The target was the bacterial Fe2+ transport system protein A.

Target sequence: MNLSEGNIHGKYCVISMDLAFQTQRRLQALGMTLDTEIEILHKKHNGTLAINLRGTRFALGKNISEHIEVVPCQKK

Starting nanobody, numbered sequentially: QVQLQESGGGLVQAGGSLRLSCAVSGSTSNIKRLDWYRQAPGKQRELVASLNYRGQIYYADSVKGRFTITRDNAKNTVYLQMNSLKPEDTAVYYCHAAVRLGPGSPKYTDYWGQGTQVTVSS

Predicted complex (target, then binder):
Amino acid sequence: MNLSEGNIHGKYCVISMDLAFQTQRRLQALGMTLDTEIEILHKKHNGTLAINLRGTRFALGKNISEHIEVVPCQKK
Amino acid sequence: QVQLQESGGGLVQAGGSLRLSCAVSGSTSNIKRLDWYRQAPGKQRELVASLNYRGQIYYADSVKGRFTITRDNAKNTVYLQMNSLKPEDTAVYYCHAAVRLGPGSPKYTDYWGQGTQVTVSS
Repeated sequence: MNLSEGNIHGKYCVISMDLAFQTQRRLQALGMTLDTEIEILHKKHNGTLAINLRGTRFALGKNISEHIEVVPCQKK
Repeated sequence: QVQLQESGGGLVQAGGSLRLSCAVSGSTSNIKRLDWYRQAPGKQRELVASLNYRGQIYYADSVKGRFTITRDNAKNTVYLQMNSLKPEDTAVYYCHAAVRLGPGSPKYTDYWGQGTQVTVSS
């Protein structure tokens, strides 16, 4: 599944990113790497997500979140 | 269309090793991920290892340090090397391909192999 399909309050682990190189580098600088946990805090009607990543909150547009592949986290 | 065929499953004692193979054929140009999943009796299918087209690898926590996913592009084959096997690794193992419908498309088509049984005896 991709991150844009996640539920509010769901916790997801990143397994792959298929984004333009510069976009991927920016997300990596914010701490988004493979096996990173993302919590969805809020979802706007236009598909923009508010997420928690390593304790930092920021927004992702649907055009980005659609290209982040995730699974529900298996960690406690 | 993508076809996947797993092999290499079998019975092995705890602590042993096994190497699974997945032969990949068909229209392979848009494959974005090649993955191994497993399903134990009474449990949901779970992702074990994932290899994307950029060479990035993901492992489930339960297999980190014991399993290794690799690809031989010349043979169009994906491998899962499973070391230090435990009875809890007993499952049907499935090869999976995620294929993007077109460049930049957010949509994927999933292709599954038929599965190979791995049984780890105590």

All structures and effects were computed by a predictive model rather than measured.

## Step 1: N52G, G104T

Predicted binding of the N52G/G104T variant fell far below the starting baseline. Binder N52 in CDR2 had hydrogen-bonded to target S16, and the backbone of G104 in CDR3 to target H67. Glycine removed the first bonding group, and threonine may have constrained the loop. No reliable complex emerged.

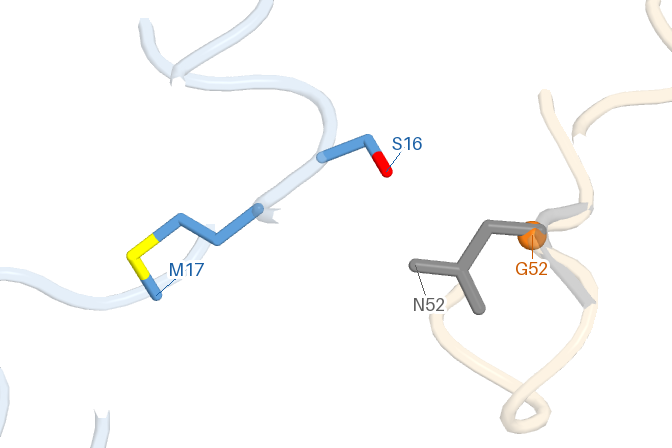
N52G overlaid on the baseline pose near target S16 and M17, with the old side chain gray, the new orange and target residues blue. In every panel, a dashed line is a polar contact in that particular model; the text goes by what most predictions agree on, which may be fewer bonds.

## Step 2: R33Y, R100Y

The R33Y/R100Y variant was predicted to associate much less readily, and its placement was uncertain. Binder R33 in CDR1 had packed against target I15 and S16 and formed a salt bridge with E69, while R100 in CDR3 had paired with target D18. Neutral tyrosines could preserve neither salt bridge.

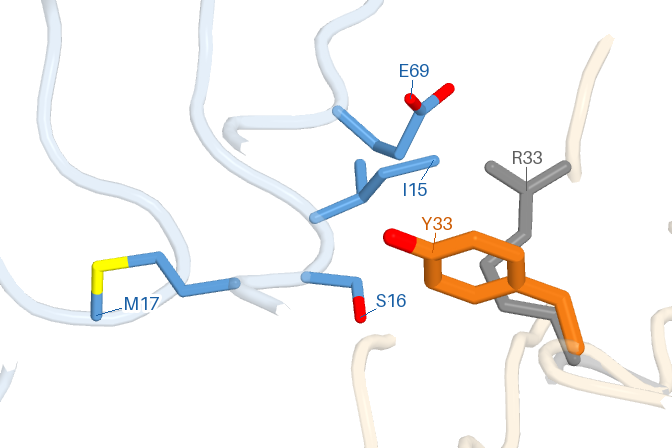
R33Y overlaid on the baseline pose near target I15, S16 and E69.

## Step 3: K32D, Y53F

For K32D with Y53F, the model expected binding to fall sharply and found no dependable pose. Binder K32 in CDR1 had grazed target D18, while Y53 in CDR2 had packed against and hydrogen-bonded to it. Phenylalanine lacked the hydroxyl, and aspartate may have repelled this acidic loop residue.

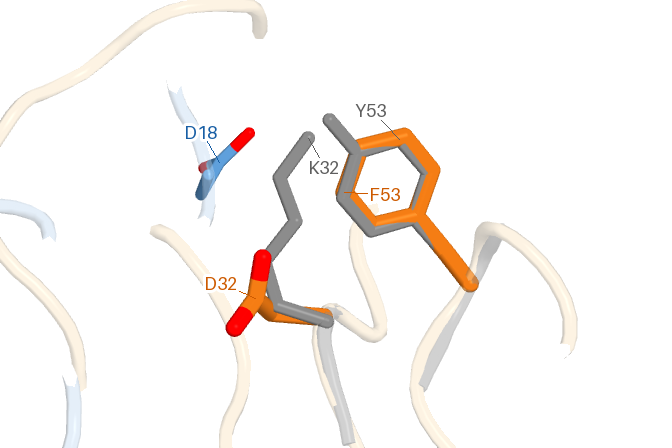
K32D and Y53F overlaid on the baseline pose near target D18.

## Step 4: Y53L, R54F

Y53L with R54F was predicted to improve binding and became the baseline. Binder L53 kept no stable contact with the target. Its CDR2 neighbor exchanged arginine's hydrogen bonds to target Q24 and the L19 backbone for phenylalanine packing against D18. Binder K32 gained packing and a salt bridge with D18, which may have outweighed the lost bonds.

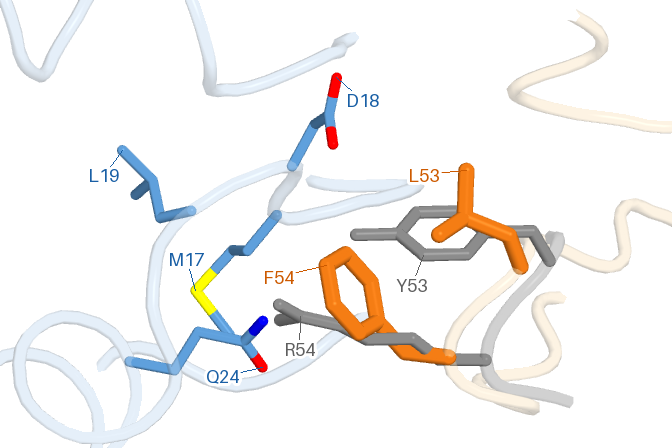
Y53L and R54F near target D18, L19 and Q24.

## Step 5: Q56N, R100A

Q56N with R100A gave a large predicted loss, with no reliable pose. Binder Q56 in CDR2 had hydrogen-bonded to target Q24, on a helix, and packed against L34. The shorter asparagine may not have reached them, and alanine could not replace binder R100's salt bridge to target D18.

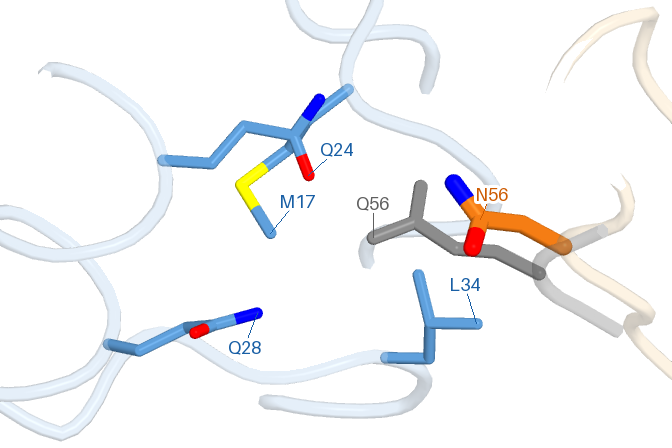
Q56N near target Q24 and L34.

## Step 6: R33K, I57V

The R33K/I57V variant was expected to associate far less readily and could not be placed with confidence. Binder R33 had engaged target I15 and E69, whereas I57 in CDR2 had only brushed L34. Lysine retained the charge, so arginine's broad, flat end group may have mattered, although valine could also have contributed.

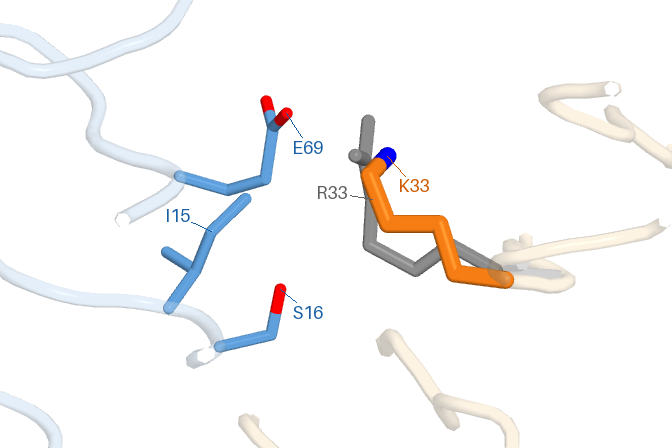
R33K near target I15, S16 and E69.

## Step 7: K32H, P106H

With K32H and P106H, modelled binding fell. Binder K32 had formed salt bridges with target D18 and E69. The largely neutral histidine instead packed against D18 and hydrogen-bonded to S16. In CDR3, H106 retained proline's packing against target E66 and H67, and Y108 gained contact with E69. The missing salt bridges offered a plausible explanation.

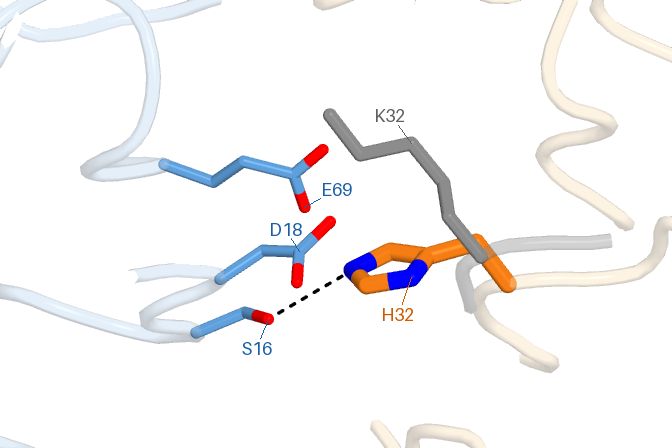
K32H near target S16, D18 and E69.

## Step 8: Y58W

Y58W alone improved predicted binding and was carried forward. Binder Y58 in CDR2 had packed against target strand residues I15 and D35. Tryptophan kept both contacts, reached V71 and hydrogen-bonded to D35. Its larger ring and NH donor apparently suited a hydrophobic patch bordered by an acid.

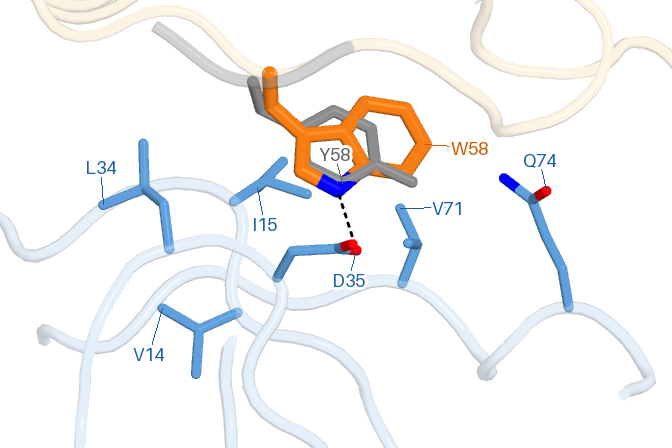
Y58W near target I15, D35 and V71.

## Step 9: Y108S

Y108S left predicted binding roughly level with the baseline and was not adopted. Binder Y108 had hydrogen-bonded to the backbone of target M1, whereas the smaller serine made no lasting contact. Binder R33 gained packing against target E69, and K32 lost its salt bridge with D18. The tyrosine appeared dispensable.

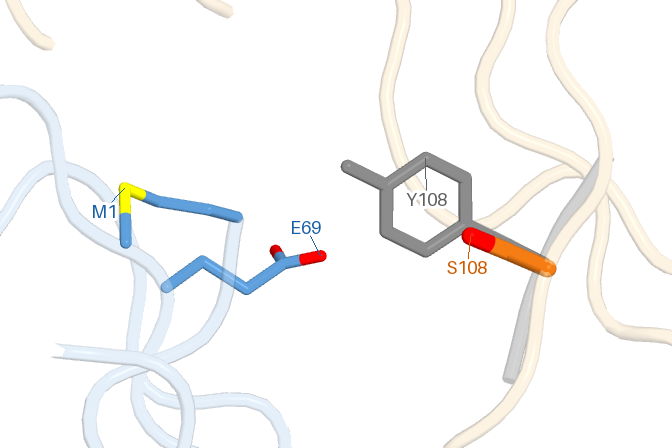
Y108S near target M1 and E69.

## Step 10: K32S, R100K

The K32S/R100K variant was predicted to associate less readily. Binder S32 only grazed target D18, giving up lysine's salt bridges to D18 and E69, and binder R33 lost its packing against target I15. K100 preserved its own salt bridge to D18, making position 32 the likelier cause.

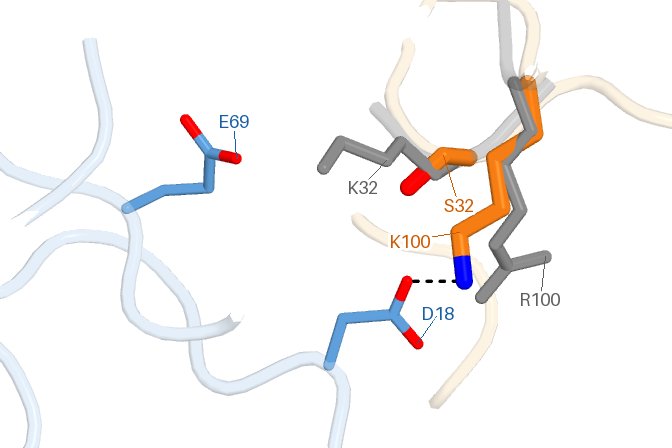
K32S and R100K near target D18 and E69.

## Step 11: G104T, P106E

For G104T with P106E, expected binding dropped steeply, and no convincing complex formed. Binder G104 had lightly touched target H67, while P106 had rested against helix residues E66 and H67. Glutamate may have repelled E66, and either replacement could have reshaped CDR3.

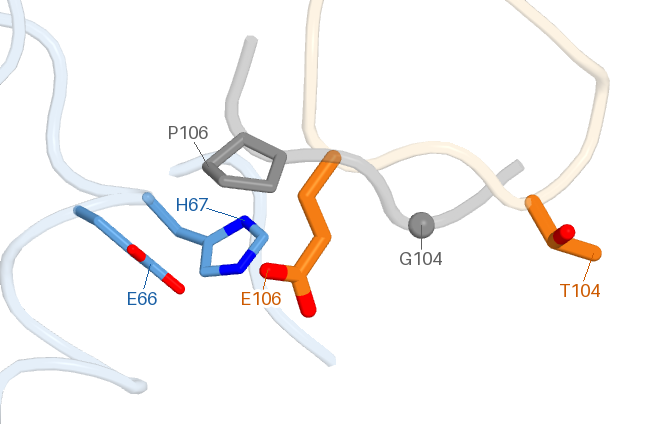
G104T and P106E overlaid on the baseline pose near target E66 and H67.

## Step 12: R33F, P106L

R33F with P106L severely impaired predicted binding, leaving the pose unresolved. Binder R33 had packed against target I15, and P106 against E66 and H67. Hydrophobic bulk was apparently insufficient, perhaps because the pair removed both a positive charge near target E69 and proline's backbone constraint.

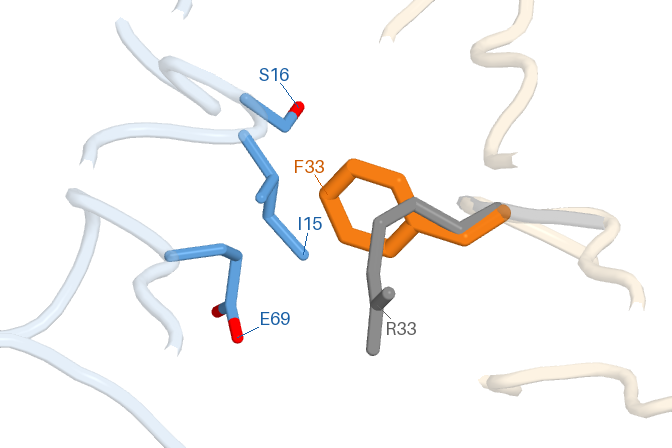
R33F overlaid on the baseline pose near target I15, S16 and E69.

## Step 13: K32T, S50A

K32T with S50A produced a large predicted loss. Binder T32 lost both lysine salt bridges and only brushed target D18, while A50 in CDR2 lost serine's slight contact with target I15. Binder P106 also lost its packing on target H67. New contacts, from binder W58 to target Q74 and binder Y108 to target D18, evidently did not compensate.

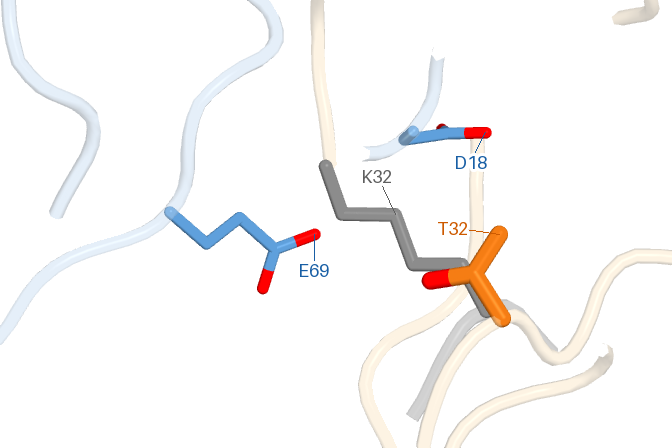
K32T near target D18 and E69.

## Step 14: I57L, P106N

The I57L/P106N variant was modelled as associating much less readily. Binder L57, like isoleucine, only skimmed target L34. Binder N106 stayed against target H67 and exchanged packing on E66 for a hydrogen bond, while K32 lost packing against target E69. These modest changes did not explain the size of the loss.

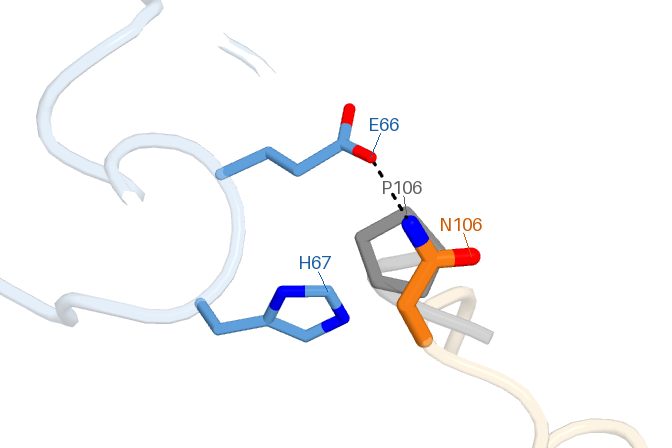
P106N near target E66 and H67.

## Step 15: K32A, P106N

For K32A with P106N, the model expected a steep fall in binding and gave no trustworthy pose. Alanine could not reproduce binder K32's salt bridges with target D18 and E69, and asparagine replaced the proline ring that had lain against E66 and H67. Their separate effects remained unknown.

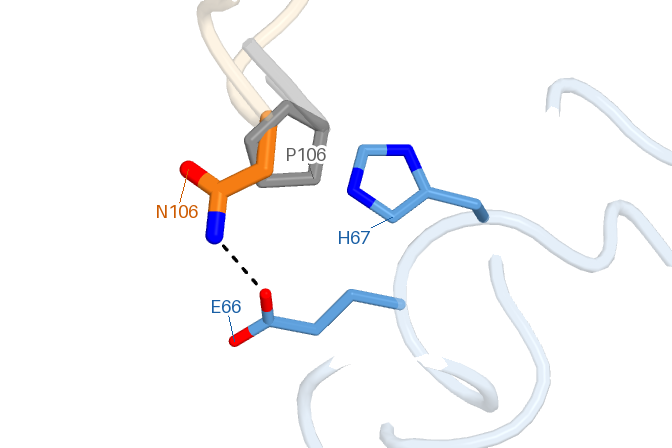
P106N near target E66 and H67.

## Step 16: L53S, Y108S

L53S with Y108S improved predicted binding and became the baseline. Neither serine maintained contact with the target, ending binder L53's slight touch on target D18 and Y108's bond to M1. As in step 9, binder R33 gained packing on target E69 and K32 lost its D18 salt bridge. Because Y108S alone had been neutral, the gain appeared to require L53S, although the contacts did not reveal why.

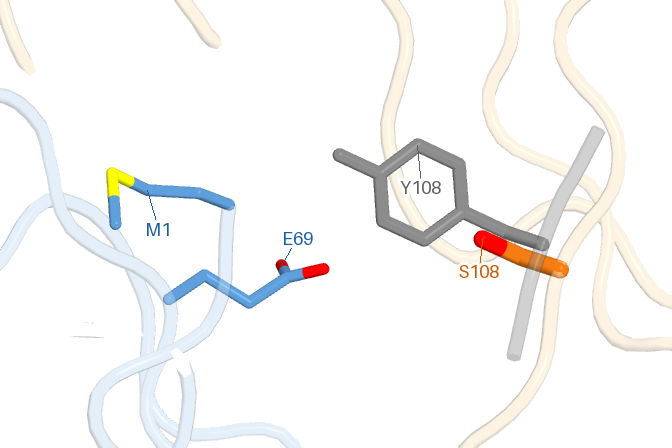
Y108S near target M1 and E69.

## Step 17: Q56H, W58M

Q56H with W58M brought a large predicted loss and no reliable pose, so the baseline was retained. Histidine may have fitted poorly where binder Q56 had engaged target Q24 and L34. Methionine lacked both the ring that binder W58 had laid over target I15, D35 and V71 and its hydrogen bond donor for D35.

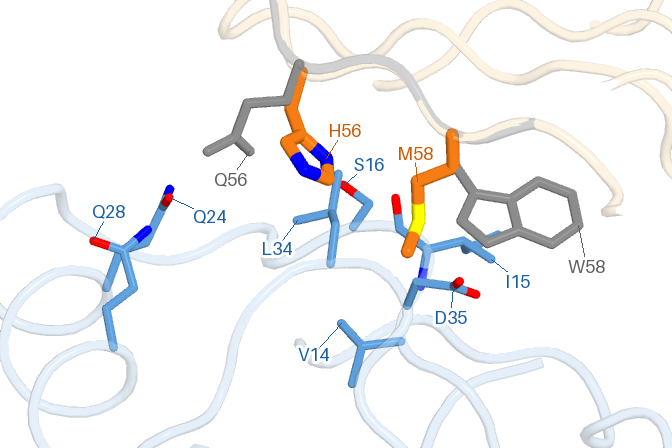
Q56H and W58M overlaid on the baseline pose near target I15, Q24, L34 and D35.

## Resulting design and target preferences

The best design came from step 16 and carried Y53S, R54F, Y58W and Y108S. Its predicted binding far exceeded that of the starting nanobody, and its interface was modelled with moderate confidence.

Final sequence: QVQLQESGGGLVQAGGSLRLSCAVSGSTSNIKRLDWYRQAPGKQRELVASLNSFGQIWYADSVKGRFTITRDNAKNTVYLQMNSLKPEDTAVYYCHAAVRLGPGSPKSTDYWGQGTQVTVSS

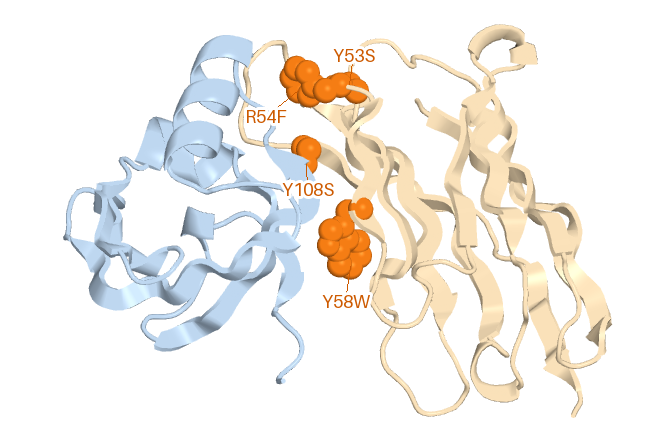
The final complex, with the target pale blue, the binder pale orange and side chains differing from the start as orange spheres.

The predictions favored long, positively charged side chains facing the target's acids. Binder K32 and R33 paired with target E69, binder R100 with target D18, and framework K64 with target D35, which also lay near the like-charged binder D61.

The clearest preference was for tryptophan at binder position 58, covering target I15 and V71 and hydrogen-bonding to D35, with framework L47 also packing on I15. Binder N52 and Q56 supplied amide hydrogen bonds to target S16 and Q24, and P106 rested against the helix at E66 and H67. Small serines sufficed at binder positions 53 and 108, and phenylalanine was accommodated at 54.

The predictions argued against removing the positive charges at binder positions 32, 33 and 100, or replacing R33 even with lysine. They also favored leaving N52, Q56, G104 and P106 intact. These residues were only ever replaced in pairs, so their individual importance remained an inference.